# Fitting a helical minibinder to a NUDIX domain-containing protein

This site on a NUDIX domain-containing protein from Bacillota mixes acidic side chains, exposed loop backbone and small hydrophobic patches. The chemical problem is to cover the greasy parts while giving partners to the polar groups that lose contact with water.

Target sequence: MIKAIIIRNEKILLGKRNGTYQGKWCIPCGYVEWGEDVYDAVKRELLEETGLIIEPLDVYTVLSNFHNEEQHTVGIWFMAKEGGGELLVGDDLKEVRFFSFDDLPELAFPTDRVVLKRLKEDKLIC

Starting binder: SDEELVAEFRRLLKEALKNGSLELAREANEVRKEFVKRNGAGSPQSKRMKREFRRAIIRVLRQ

Structure prediction before any mutation:
Amino acid sequence: MIKAIIIRNEKILLGKRNGTYQGKWCIPCGYVEWGEDVYDAVKRELLEETGLIIEPLDVYTVLSNFHNEEQHTVGIWFMAKEGGGELLVGDDLKEVRFFSFDDLPELAFPTDRVVLKRLKEDKLIC
Amino acid sequence: SDEELVAEFRRLLKEALKNGSLELAREANEVRKEFVKRNGAGSPQSKRMKREFRRAIIRVLRQ
């Protein structure tokens, strides 16, 4: 599972989920398609689900996701920067919005909370 | 109409591939989202358009 960290004015882009974990928020994420390069997957997923055209940067962290007993995954969180596009939710999200750490909504995934706390500690979000 | 939305979506995807343009792919997705709004994400045509969109982006990015 790939995930993209987009920061604007010390706030992070989150998406409100439609379907699984409906109503809870996550760092925008998706799966790599067959034969797809991981950096291209990050670009594609952000365009599909948020409308943003982004440039992936370095991997911020890698964590194991054990929250779903039926499916354990490896999460890869990329730092990324905006290069274009306008916010337009995809089919899997109801809403996309930037949040400060102090105003975080209810999160869908415990590993996203770990990453957000780390971003705060690193002074990348307020 | 629905038929016009599908035609415009496919035209924009063809242009996105021809020009290597994520901006044109994004425009195509705006048209697809309007179709999905009218017809639901689960309709057979909505599912086809989503697959077409995903494949087109992968091809654009490989160029």

All structures and outcomes here are computed, with each verdict resting on the score of a predicted interface and none on an experiment. Each step makes replacements in the current lead, the best binder so far, which changes only where stated.

## The facing surfaces of binder helices 2 and 3

Step 1. Binder Arg26, in helix 2, rests against target Leu47 and Gly85. What does glutamine in place of Arg26 do?

Result: It is expected to reduce affinity. Glutamine keeps target Leu47 and hydrogen-bonds to the Gly51 backbone, but leaves Gly85. Losing positive charge near an acidic surface may outweigh the new bond.

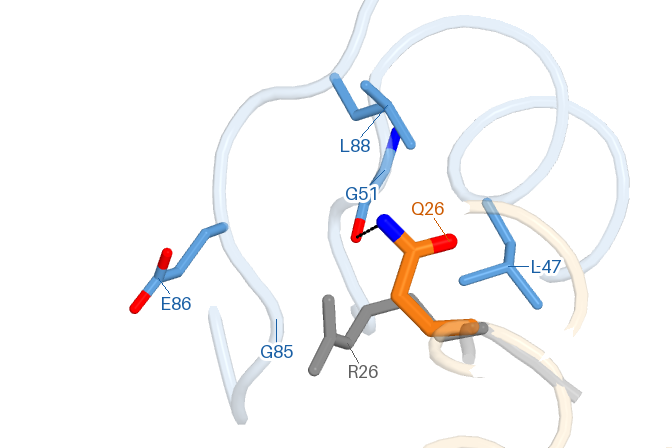
Glutamine (orange) in place of binder Arg26 (gray), with target Leu47, Gly51 and Gly85 (blue). Dashes in these pictures mark polar contacts in a single prediction; a bond that most other predictions lack is treated as absent in the text.

Step 2. Binder Phe53, in helix 3, lies against target Glu48. How does tyrosine in place of Phe53 fare?

Result: The variant is far inferior by the score. It cannot be placed reliably on the target; perhaps the added hydroxyl lacks room or a partner.

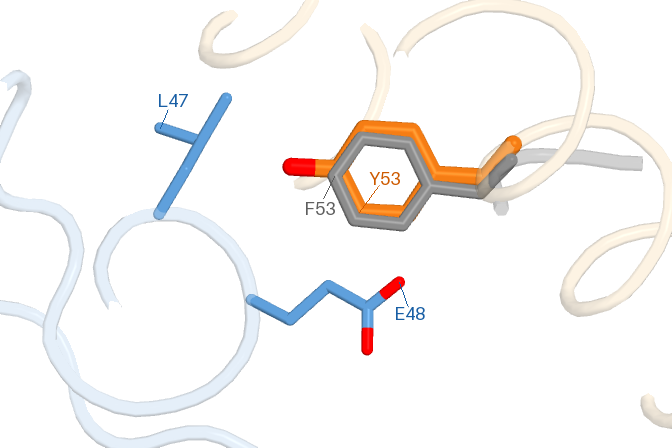
Tyrosine in place of binder Phe53, with target Leu47 and Glu48.

Step 3. Binder Glu23 touches target Ile53 and hydrogen-bonds to the Gly85 backbone, while binder Phe53 meets target Glu48. What about glycine in place of Glu23, with asparagine in place of Phe53?

Result: The pair is expected to reduce affinity greatly, and the binding geometry is uncertain. A looser helix or the missing ring could be responsible.

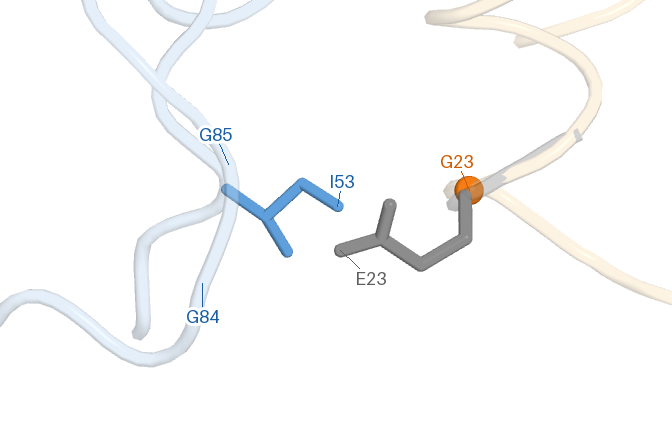
Glycine in place of binder Glu23, overlaid on the earlier design's pose, with target Ile53 and Gly85.

Step 4. Binder Ile58 contacts target Glu33 and Arg44, and binder Leu61 covers target Asp40, Lys43 and Arg44. What follows from glutamate in place of Ile58 and phenylalanine in place of Leu61?

Result: By the score, this design is far inferior. No dependable arrangement emerges. Charge repulsion and crowding are both plausible causes.

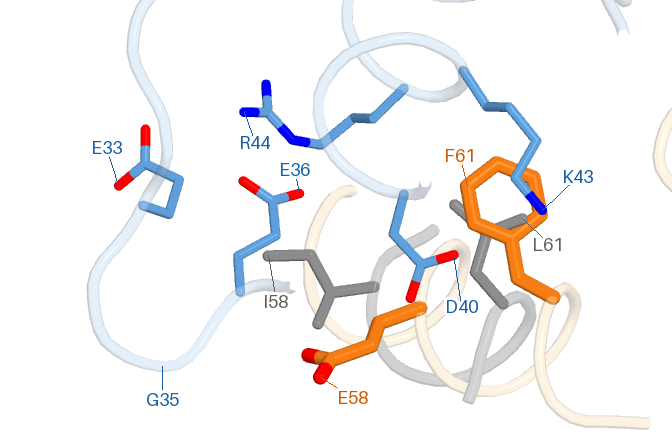
Glutamate in place of binder Ile58 and phenylalanine in place of Leu61, with target Glu33, Asp40, Lys43 and Arg44.

Step 5. Binder Asn29 only grazes target Leu47, Glu48 and Leu88. What happens with tyrosine in place of Asn29?

Result: Predicted affinity is about the same. Tyrosine leans on target Glu48, and binder Arg26 gains hydrogen bonds to the backbone of target Gly51 and Glu86. However, binder Lys33 loses its salt bridge to target Asp91, so the changes may cancel.

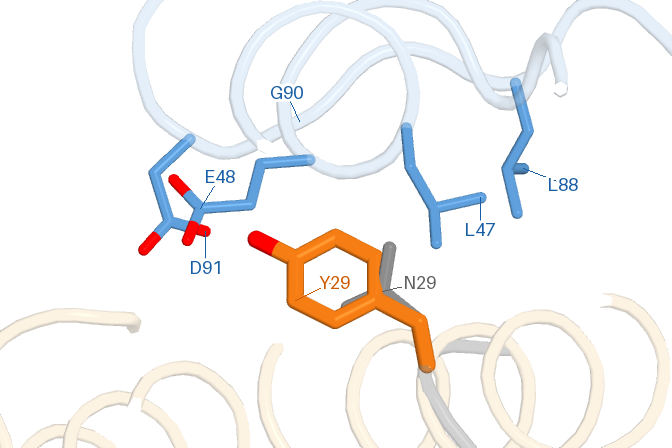
Tyrosine in place of binder Asn29, with target Leu47, Glu48 and Leu88.

Step 6. Binder Arg54 forms salt bridges with target Glu33 and Glu48, near the like charge of target Arg44. What does glycine in place of Arg54 do?

Result: It is expected to reduce affinity sharply. The modelled complex is unreliable, probably because glycine offers no charge pairing and can destabilize a helix.

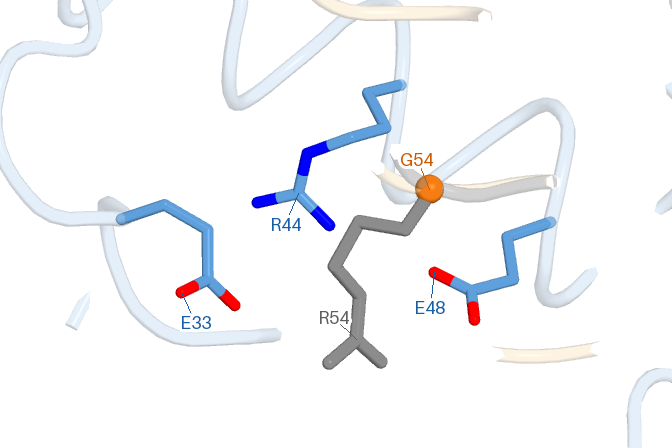
Glycine in place of binder Arg54, with target Glu33, Arg44 and Glu48.

## Around target Leu47 and Glu86

Step 7. Binder Arg26 still sits against target Leu47 and Gly85. How does histidine in place of Arg26 compare?

Result: It is superior by the score and joins the current lead. Histidine contacts target Leu47 and hydrogen-bonds to the backbone of Gly51 and Glu86. Binder Asn29 also settles against target Leu88, and binder Arg54 against target Glu48. Arginine made similar bonds in step 5, so the compact ring's fit may matter too.

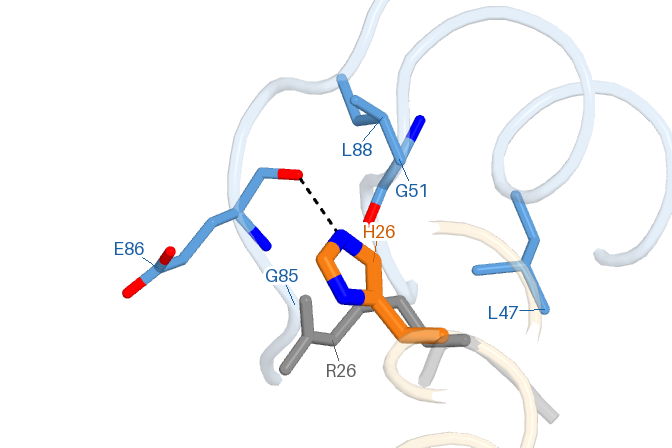
Histidine in place of binder Arg26, with target Leu47, Gly51 and Glu86.

Step 8. Binder His26 now engages target Leu47, Gly51 and Glu86. What about phenylalanine in place of His26?

Result: This replacement is far inferior by the score and leaves the binder's position unresolved. The spot likely suits a small polar ring, whereas phenylalanine is larger and cannot make histidine's hydrogen bonds.

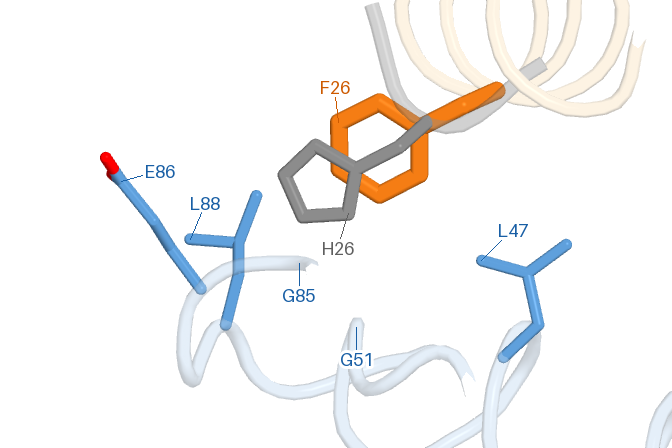
Phenylalanine in place of binder His26, with target Leu47, Gly51 and Glu86.

Step 9. Binder Leu22 touches target Leu47 and Ile53, and binder Ile57 touches target Arg44 and Leu47. What comes of phenylalanine in place of Leu22 and tyrosine in place of Ile57?

Result: Together they are expected to reduce affinity greatly. No trustworthy contacts emerge, though either ring might crowd target Leu47.

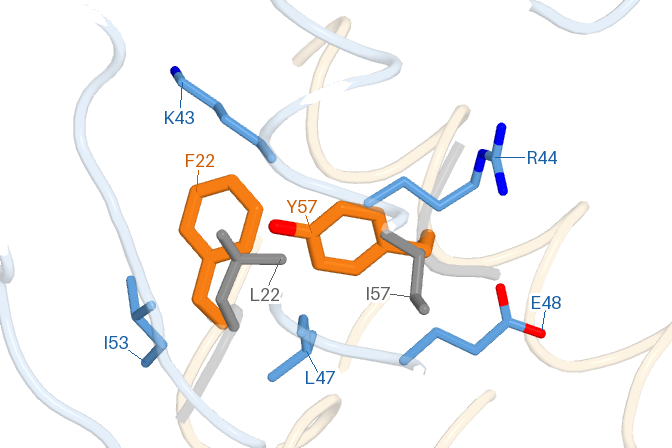
Phenylalanine in place of binder Leu22 and tyrosine in place of Ile57, with target Arg44, Leu47 and Ile53.

Step 10. Binder Glu30 sits near the like charge of target Glu86, while Ala41, in a binder loop, has no steady partner. What happens with lysine in place of Glu30 and lysine in place of Ala41?

Result: The pair is expected to enhance affinity, and both are carried forward. Lys30 forms a salt bridge with target Glu86, Lys41 hydrogen-bonds to the backbone of target Asp91, and binder His26 reaches target Leu88. Turning repulsion into attraction probably helps, but neither replacement is tested alone.

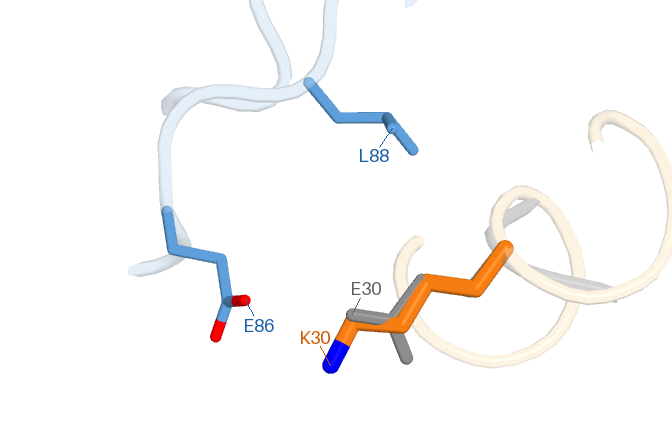
Lysine in place of binder Glu30, with target Glu86 and Leu88.

## The target's Asp91 loop and the helical contacts

Step 11. Binder Lys50 forms salt bridges with target Asp91 and Asp92; binder Leu61 lies across target Asp40, Lys43 and Arg44. How do tyrosine in place of Lys50 and arginine in place of Leu61 fare?

Result: The design is far inferior by the score, with no reliable placement. Lost salt bridges could explain this, as could added positive charge beside target Lys43 and Arg44.

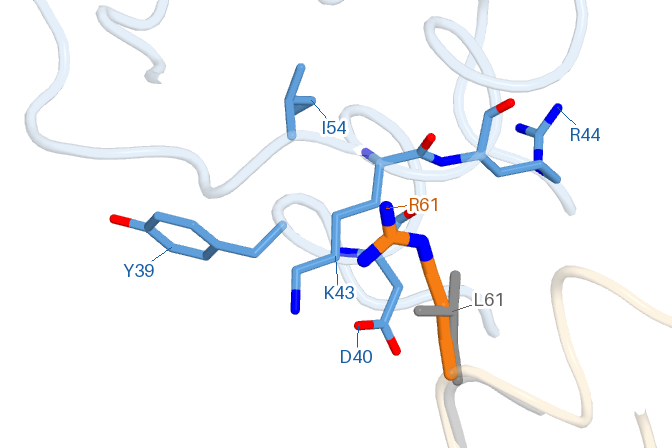
Arginine in place of binder Leu61, overlaid on the earlier design's pose, with target Asp40, Lys43 and Arg44.

Step 12. Binder Lys33 touches target Leu88, hydrogen-bonds to the Val89 backbone and pairs with Asp91. What does asparagine in place of Lys33 do?

Result: It is expected to reduce affinity. Asparagine keeps these contacts except the salt bridge. Positive charge near this loop may matter more than the bridge itself, which vanished without net cost in step 5.

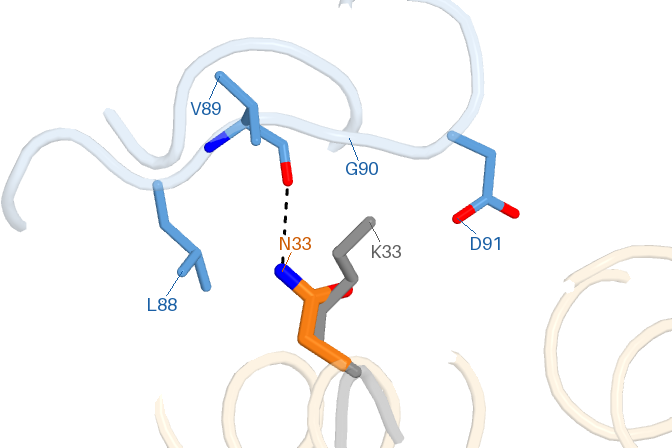
Asparagine in place of binder Lys33, with target Leu88, Val89 and Asp91.

Step 13. Binder Arg32 forms a salt bridge with target Asp91, and binder Ile58 meets target Glu33 and Arg44. What about glutamate in place of Arg32, with tyrosine in place of Ile58?

Result: The score marks this pair as far inferior, and its docking is uncertain. Glutamate may repel target Asp91, or tyrosine may be too bulky.

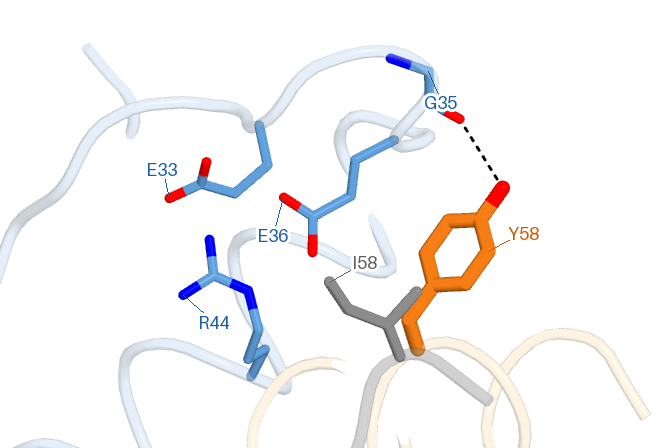
Tyrosine in place of binder Ile58, with target Glu33, Glu36 and Arg44.

Step 14. Binder Leu22 adjoins target Leu47 and Ile53, and binder Phe53 adjoins target Glu48. What follows from tryptophan in place of Leu22 and tryptophan in place of Phe53?

Result: They are expected to reduce affinity severely. The prediction finds no convincing fit, possibly because one or both sites lack room.

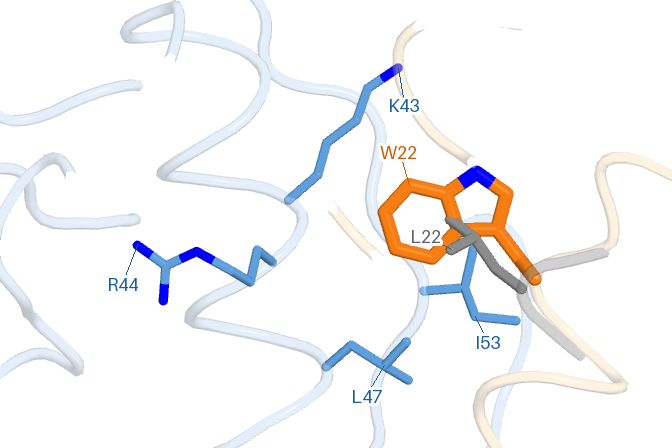
Tryptophan in place of binder Leu22, with target Leu47 and Ile53.

Step 15. Binder Arg54 pairs with target Glu33 and Glu48. How does lysine in place of Arg54 compare?

Result: The designs are roughly level by the score, so arginine stays. Lysine keeps the salt bridge to target Glu33 and touches Glu48 without bridging. Taken with step 6, this suggests that either long, positive side chain serves.

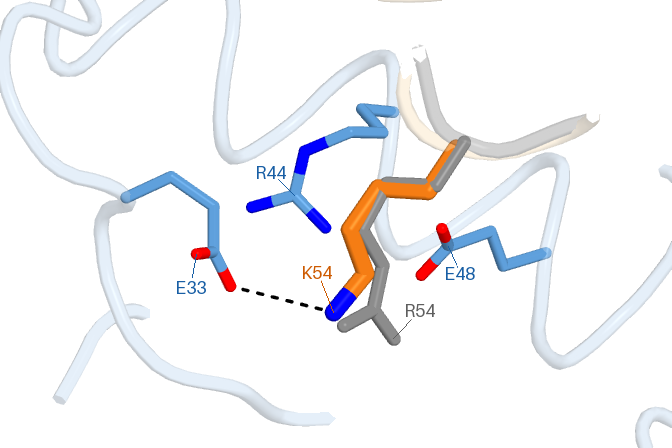
Lysine in place of binder Arg54, with target Glu33, Arg44 and Glu48.

Step 16. Binder Arg32 still pairs with target Asp91. What does valine in place of Arg32 do?

Result: It is expected to reduce affinity greatly. Valine makes no lasting target contact, and binder Leu22 loses target Leu47. The salt bridge seems important, although valine also suits helices less well.

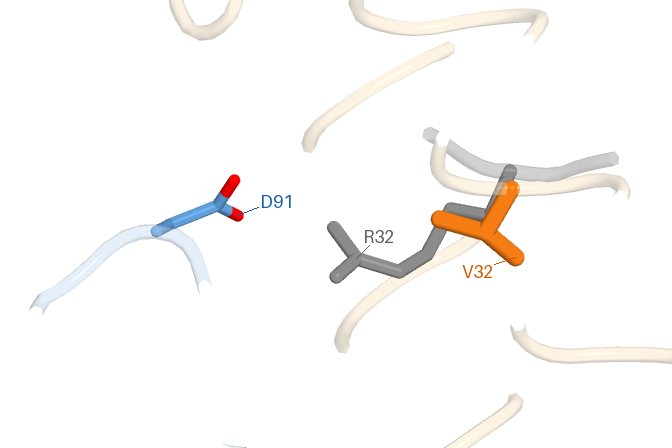
Valine in place of binder Arg32, with target Asp91.

Step 17. Binder Asn29 now rests on target Leu88. What happens with leucine in place of Asn29?

Result: Superior by the score, this variant becomes the current lead. Leucine meets target Leu47, plausibly giving hydrophobic cover that asparagine and tyrosine did not. Binder Lys41 and Ile58 gain packing against target Asp91 and Glu36, respectively. Meanwhile, binder Leu22 leaves target Leu47, binder His26 leaves target Leu88, and binder Glu23 loses its hydrogen bond to target Gly85.

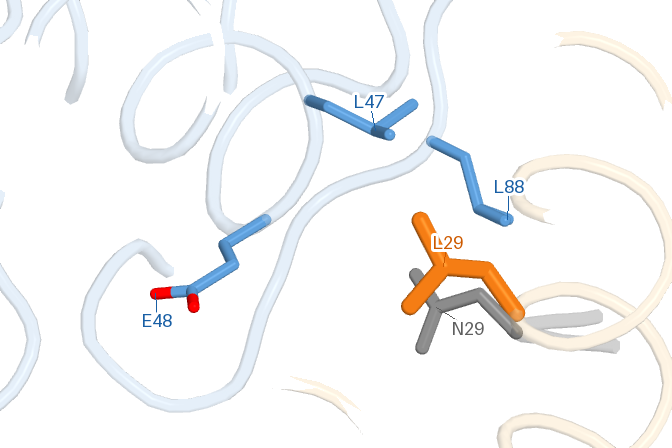
Leucine in place of binder Asn29, with target Leu47, Glu48 and Leu88.

## The whole interface

The best design carries histidine in place of Arg26, leucine in place of Asn29, and lysine in place of both Glu30 and Ala41. It is far superior to the starting binder by the score, and its interface is confidently predicted.

Final binder: SDEELVAEFRRLLKEALKNGSLELAHEALKVRKEFVKRNGKGSPQSKRMKREFRRAIIRVLRQ

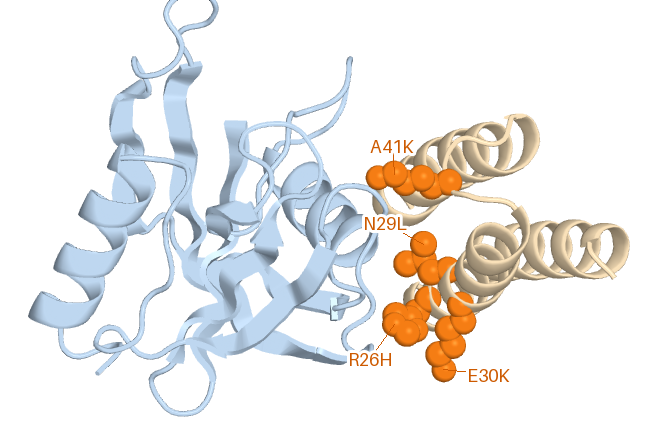
The final complex, with the target pale blue, the binder pale orange and side chains that differ from the start as orange spheres.

The predictions favor positive side chains facing the target's acids: binder Arg32 at target Asp91, arginine or lysine at binder position 54 near target Glu33 and Glu48, and binder Lys33, even though its salt bridge is absent from the final model. Binder Lys30, Lys41 and Lys50 fit this pattern but were changed only in pairs.

Around target Leu47, they favor a compact, hydrogen-bonding histidine at binder position 26, leucine at 29 and phenylalanine at 53. Aliphatic residues at binder positions 22, 57, 58 and 61 complete the modelled packing; aromatic replacements there fared badly, though always alongside another change. The predictions argue against removing positive charge near the acids, putting phenylalanine or glutamine at binder position 26, or adding even a hydroxyl to binder Phe53.